Engineer: This site on a NIPSNAP family protein asks a binder to cover a largely nonpolar helix face and fill an aromatic pocket, while accommodating charged residues close by.

The target is: MFYEFRRYTTRPGQRDAWVQVMQGEILPYQTAQGMTYVASFTDDTDPDTYYWIRRFDSEAQRQELYAAVYDTDTWHALLARHGHLLAAEPHVTRLVPTAHSPLL

The starting minibinder, of 89 residues, is: DLVYLYLRLSREAAERGDPDELLYYMRKFLDGLRNDPEFRRFVLENIDDLLAYLDDFTDFVDRMYFKRAIKKVRRESEGEEYGYDDDYL

A model of the two together, with the target as the first chain:
């Protein structure tokens, strides 16, 4: 079990639009395919930075769910329609909870 | 050739903010890789030039999509099992 901590950089002025796309289209789609959404955030001082976290039970499950989400016509259409809001590739950090973490 | 044509038309669509046209060329490129042996052979023979051409694209999504598709074809031709990196959106 591990988390993906994901940092996205939007184009100037586009973060609110990206939040709406994540909440209204991408997260519902990914969750419907079996992905586990944990939380999302905007950066307090950088107006172009958005963070979110999802959880996987194993590397094998991650591979299965990535295939179910990303190798699809649905994902390609979402990417074509909304990808212009982003300025860069996401930065991803894989995290494992410590013994004292309230997220397990 | 069709490979560079689809990439150029995709770049122009992205720059105009035309998602329907962008998606059309994304689909044409994948169809060529899957179903057109000459298209796929051209990609395999010109991978480094194509990746360098794509590095000049200003639209990150357009660049990311096509680079990933080209790299996947290379891995498959080398007999490697496809695994997903974590840098998908």
């Amino acid at each position: 079990m591990f988390y993906e901590f994901r940092r996205y950089t939007t184009r100037p002025g586009q973060r609110d639009a990206w939040v709406q796309v994540m909440q209204g289209e991408i997260l519902p789609y990914q969750t419907a395919q079996g992905m586990t959404y944990v939380a999302s955030f905007t950066d307090d001082t950088d107006p172009d930075t958005y963070y979110w976290i999802r959880r996987f039970d194993s590397e094998a499950q991650r591979q299965e769910l990535y295939a179910a989400v990303y190798d699809t016509d649905t994902w390609h259409a979402l990417l074509a329609r909304h990808g212009h809001l982003l300025a860069a590739e996401p930065h991803v950090t894989r995290l494992v909870p410590t013994a004292h973490s309230p997220l397990l | 050739d069709l490979v560079y044509l689809y990439l150029r038309l995709s770049r122009e669509a992205a720059e105009r903010g035309d998602p329907d046209e962008l998606l059309y060329y994304m689909r044409k490129f994948l169809d060529g890789l899957r179903n057109d042996p000459e298209f796929r052979r051209f990609v395999l023979e010109n991978i480094d030039d194509l990746l360098a051409y794509l590095d000049d694209f200003t639209d990150f999504v357009d660049r990311m999509y096509f680079k990933r598709a080209i790299k996947k074809v290379r891995r498959e031709s080398e007999g490697e099992e496809y695994g997903y990196d974590d840098d998908y959106l």

Analyst: All structures and binding effects here are computed, not measured. Each design is compared with the template, the best design so far.

Engineer: Should Val61 to Ala, Tyr88 to Phe and Leu89 to Val go into the binder's affinity-maturation round?

Analyst: No; together they are predicted to undermine binding. In the binder's tail, Tyr88 lies against target Tyr66 and Tyr70 and makes a backbone hydrogen bond to target Arg6. Phe88 trades all that for target Trp75 and Leu79, while Val89 shifts toward target Trp18 and Met22. The tail's rearrangement may be the cost.

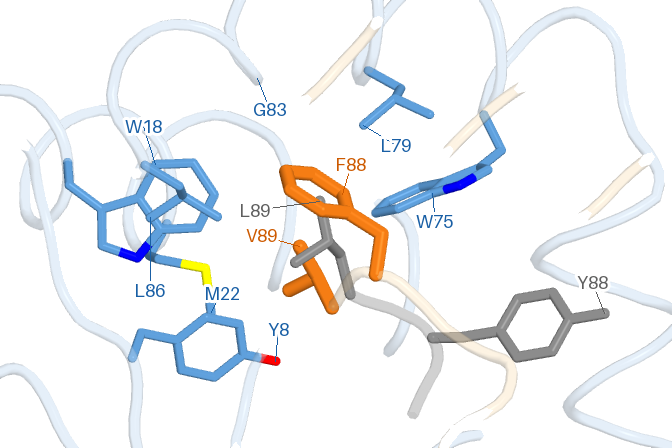
Binder Leu89 to Val and Tyr88 to Phe, old side chains gray and new ones orange, with target residues including Tyr8, Trp18 and Trp75 in blue. Only one of the repeated predictions is pictured each time, with dashes for its possible hydrogen bonds; the description keeps to bonds found in a majority of the models.

Engineer: I'm planning to introduce Arg27 to Ile, Asp59 to His and Asp86 to Thr. What happens to binding?

Analyst: Predicted binding increases, and this becomes the template. The binder's loop residue His59 rests against target His84, which Asp only grazes. Thr86 keeps the backbone bond to target Arg6 and the contact with target Val92. Ile27, like Arg, only brushes target Asp73. The new histidine contact may help, but no edit is isolated.

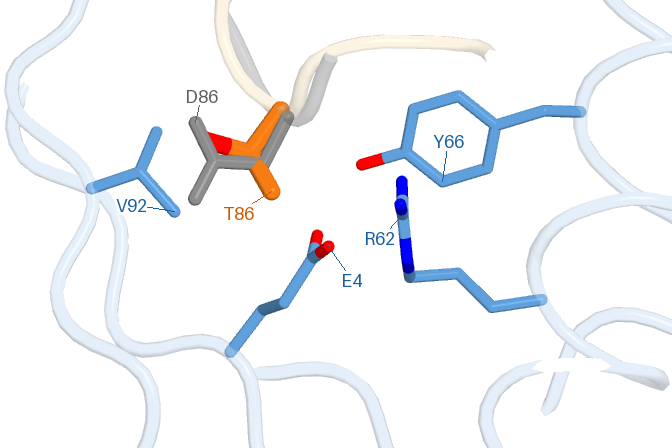
Binder Asp86 to Thr, with target Glu4, Arg62, Tyr66 and Val92.

Engineer: What do Asp87 to Asn and Leu89 to Val do to the strength of the complex?

Analyst: Nothing notable in the prediction, so the template stays. Asn87 removes a negative charge beside target Glu89, and Val89 still occupies the pocket around target Trp75. However, binder His59 and Val61 lose contact with target His84 and Leu86, respectively, so gains and losses may cancel.

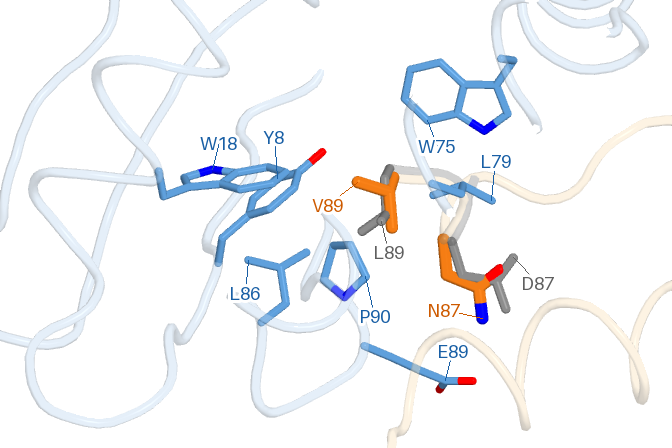
Binder Leu89 to Val and Asp87 to Asn, with target Tyr8, Trp18, Trp75 and Glu89.

Engineer: Before I put Leu23 to Trp, Phe60 to Trp and Tyr88 to Ile on the order sheet, do they hurt binding?

Analyst: Yes, predicted binding suffers badly. In the template, Leu23 meets target His76 and Ala77, Phe60 covers the target loop from Ala87 to Glu89, and Tyr88 meets the target's tyrosines. The tryptophans may be too bulky, but this design cannot be placed reliably, so its contacts offer no explanation.

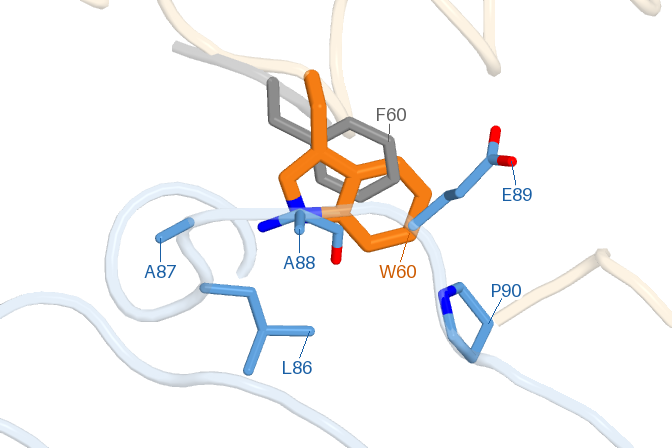
Binder Phe60 to Trp, with the target loop from Leu86 to Pro90.

Engineer: Is the design with Phe60 to Tyr and Tyr88 to Ala worth synthesizing for tighter binding?

Analyst: No, it is expected to bind worse. Ala88 keeps the backbone bond to target Arg6 but loses target Tyr66, and Tyr60 loses target Ala87. Reduced aromatic packing is a plausible cause, though either edit could be responsible.

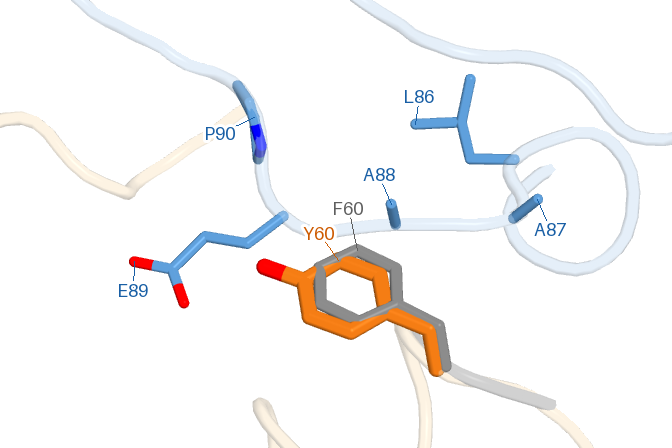
Binder Phe60 to Tyr, with target Ala87, Ala88 and Glu89.

Engineer: Do Phe60 to Tyr, Tyr84 to Asn and Asp87 to Trp push affinity up or down?

Analyst: Down, as modelled. Tyr60 gains hydrogen bonds to target Glu89, and Trp87 reaches target Tyr70 and Leu79. But Asn84 loses Tyr84's hold on the target helix from Arg62 to Ala67, and binder Thr86 loses its backbone bond to target Arg6. A loosened tail seems to outweigh the gains.

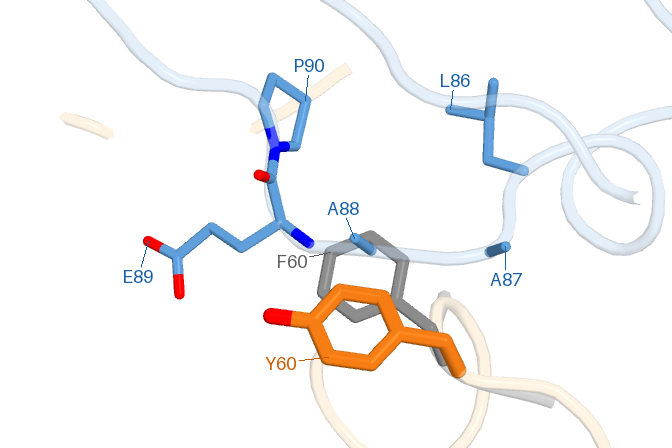
Binder Phe60 to Tyr, with target Glu89 and its loop neighbours.

Engineer: Should Pro19 to Ala and Thr86 to Asp go into the maturation round?

Analyst: Optional; computed binding seems unaffected, and the template stays. Binder position 19 moves from target Ala80 to Arg81. Asp86 meets target Arg6 and Val92 just as Thr does, suggesting that threonine is not essential. The contact of binder His59 with target His84 also goes, without evident cost.

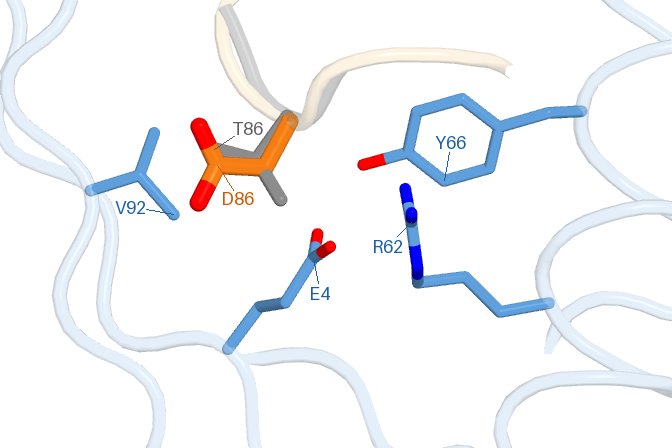
Binder Thr86 to Asp, with target Glu4, Arg62, Tyr66 and Val92.

Engineer: What happens to binding if I introduce Pro19 to Tyr, Phe60 to Arg and Tyr88 to Phe?

Analyst: Predicted binding decreases sharply. The edits add bulk where Pro19 meets target Ala80, put a charge where Phe60 covers the target loop, and remove Tyr88's hydroxyl. No dependable arrangement of the complex emerges, so the cause remains open.

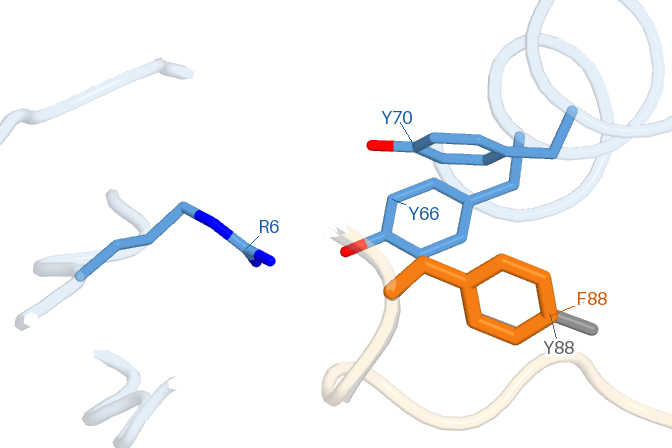
Binder Tyr88 to Phe, with target Arg6, Tyr66 and Tyr70.

Engineer: What do Val61 to Tyr, Tyr84 to Met and Tyr88 to Trp do to the complex?

Analyst: They are predicted to weaken it. Tyr61 gives up target Leu79 and Leu86 for target His84. Met84 keeps its backbone bonds but loses packing against target Gln63, while Trp88 retains tyrosine's partners. That points tentatively to binder positions 61 and 84.

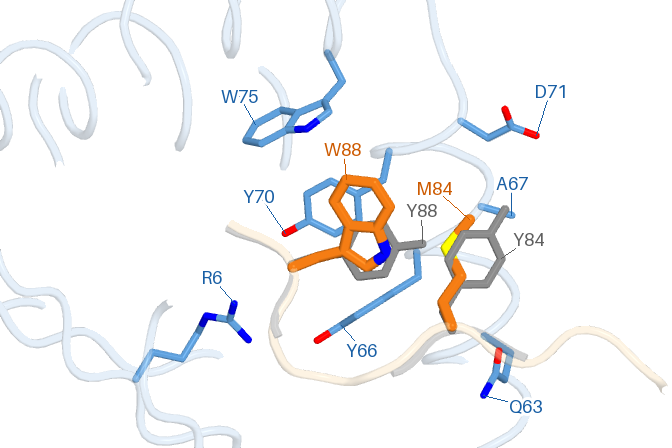
Binder Tyr84 to Met and Tyr88 to Trp, with target Arg6, Gln63, Tyr66 and Tyr70.

Engineer: Before I order Leu30 to Val, Phe60 to Tyr and Val61 to Phe, do they hurt binding?

Analyst: Yes, modelled binding suffers. Val30 loses leucine's light touch on target His76. Tyr60 hydrogen-bonds to target Glu89 but leaves target Ala87. Phe61 leaves target Gly83 and reaches target Pro90, which binder Leu89 loses, so the ring may crowd the tail.

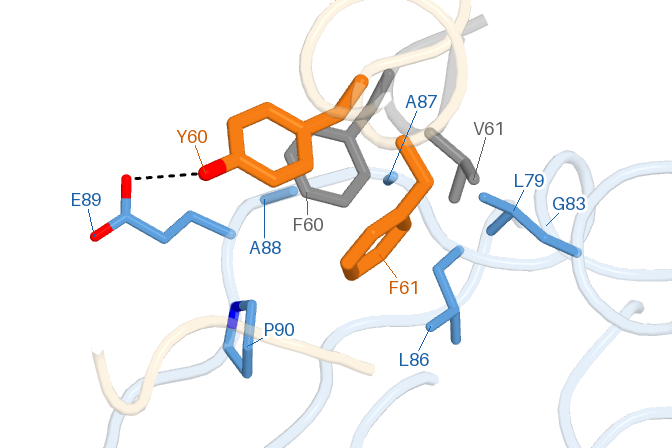
Binder Val61 to Phe and Phe60 to Tyr, with target Leu79, Gly83, Glu89 and Pro90.

Engineer: Is a design with Pro19 to Met, Asp85 to Glu and Leu89 to Phe worth synthesizing?

Analyst: No, it is predicted to bind far worse. Met19 adds target Arg81 and His84, and Glu85 stays peripheral. Phe89 remains in the pocket but loses target Leu79, and binder His59 loses target His84. A rigid ring may fit the pocket poorly, though the contacts hardly explain so large a drop.

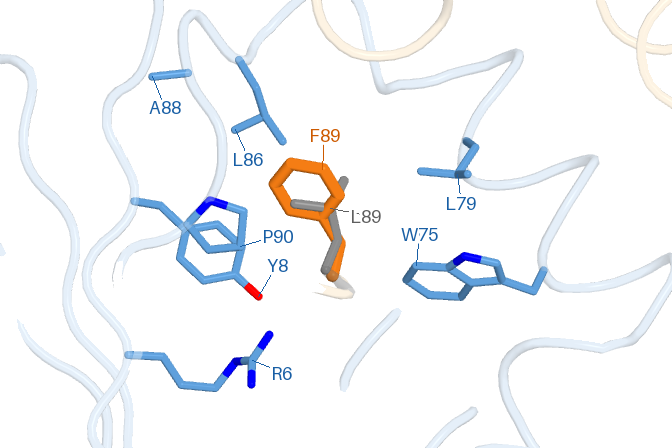
Binder Leu89 to Phe, with target Tyr8, Trp75, Leu79 and Pro90.

Engineer: Which way do Asp85 to Asn, Tyr88 to Asn and Leu89 to Gly push affinity?

Analyst: Far down, by prediction. Asn85 remains peripheral and Asn88 keeps tyrosine's partners, but Gly89 loses all of leucine's packing against target Tyr8, Trp75, Leu79, Leu86 and Pro90. An empty hydrophobic pocket and a floppier tail are likely contributors.

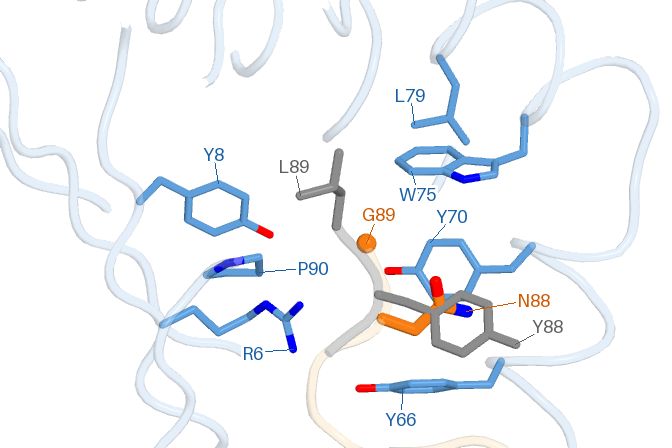
Binder Leu89 to Gly and Tyr88 to Asn, with target Tyr8, Tyr66, Tyr70 and Trp75.

Engineer: Should Pro19 to Ile, Leu23 to Phe and Phe60 to Tyr go into the maturation round?

Analyst: No; they are expected to undermine binding severely. Ile19 adds target Arg81, Phe23 adds target Ala80, and Tyr60 adds target Leu86, while binder His59 and Val61 lose some packing. These changes do not account for the size of the fall; touching more residues need not mean fitting better.

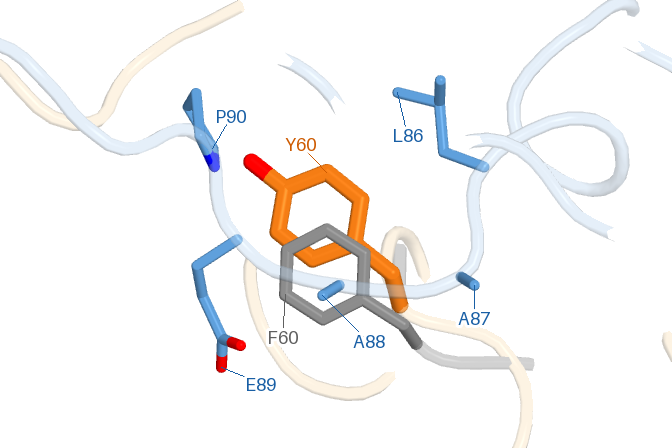
Binder Phe60 to Tyr, with target Leu86 through Pro90.

Engineer: I'm planning Val61 to Ala, Thr86 to Ser and Leu89 to Ile. What happens to binding?

Analyst: Computed binding increases, making this the template. Ile89 trades packing against target Tyr8 and Leu79 for target Trp18, so its different branching may suit the pocket. Ala61 keeps target Leu79 and Gly83, and Ser86 keeps threonine's contacts. Binder Phe60 also gains target Pro90, and binder Tyr65 gains target Leu79. The credit belongs to the set.

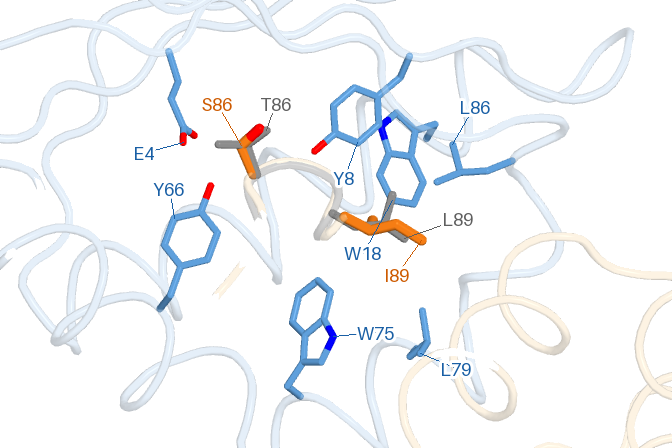
Binder Leu89 to Ile and Thr86 to Ser, with target Tyr8, Trp18, Tyr66 and Trp75.

Engineer: What do Arg16 to Ala, Pro19 to Ala and Ala61 to Gln do to the strength of the complex?

Analyst: They weaken it in the prediction. Binder position 16 has no lasting target contact either way, and Ala19 keeps target Arg81. Gln61 still meets target Leu79 and Gly83, where a polar amide may be costly to bury, and binder Phe60 loses target Pro90.

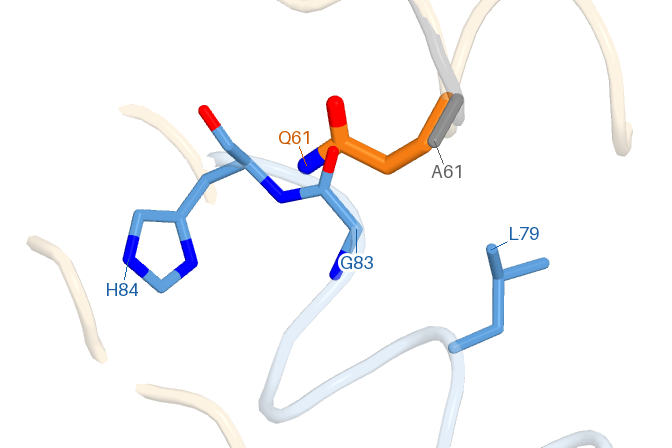
Binder Ala61 to Gln, with target Leu79, Gly83 and His84.

Engineer: Before Tyr65 to Trp and Asp87 to Asn go on the order sheet, do they hurt binding?

Analyst: No, they are predicted to help, and both join the template. Trp65 keeps the packing against target His76 and Leu79 and adds a hydrogen bond to that histidine. Asn87 replaces a likely repulsion from target Glu89 with a hydrogen bond. Since Asn87 is neutral when paired with Val89, its benefit may depend on context.

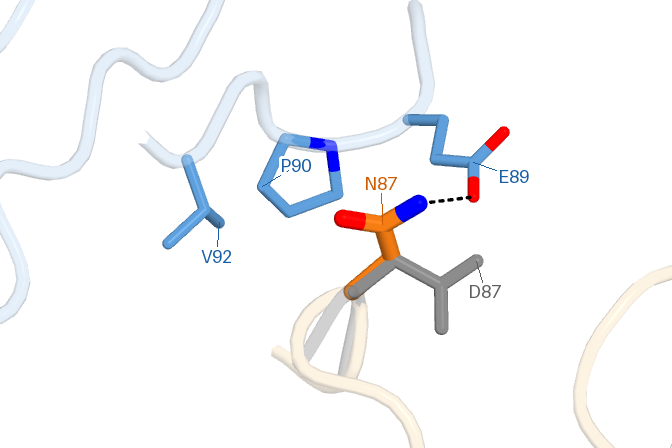
Binder Asp87 to Asn, with target Glu89, Pro90 and Val92.

Engineer: Which design is best overall?

Analyst: That one, with a confidently modelled interface and far better predicted binding than the start. It carries Arg27 to Ile, Asp59 to His, Val61 to Ala, Tyr65 to Trp, Asp86 to Ser, Asp87 to Asn and Leu89 to Ile.

Its sequence is: DLVYLYLRLSREAAERGDPDELLYYMIKFLDGLRNDPEFRRFVLENIDDLLAYLDDFTHFADRMWFKRAIKKVRRESEGEEYGYDSNYI

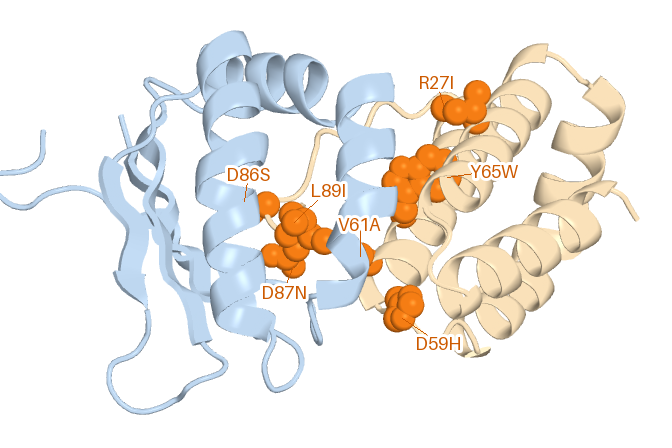
The whole final complex, target pale blue and binder pale orange, with side chains that differ from the start as orange spheres.

Engineer: What does this target want from a binder?

Analyst: In the binder's tail, the predictions favor tyrosines at 84 and 88 around target Tyr66, and a branched aliphatic residue such as Ile at 89 beside target Trp18 and Trp75. They favor a small residue at 86 that preserves the backbone bond to target Arg6, and neutral Asn87 beside target Glu89.

On the binder's helices, they favor Phe60 against the target loop, small nonpolar Ala61 by target Gly83, and Trp65 against target His76, with binder Pro19, Leu22, Leu23 and Met26 covering the target helix from His76 to Arg81.

They argue against Gly or Phe at binder position 89, aromatics or Gln at 61, extra bulk at 19 or 23, and replacing Phe60, Tyr84 or Tyr88. Every design with such an edit has weaker predicted binding, although each also carries other edits.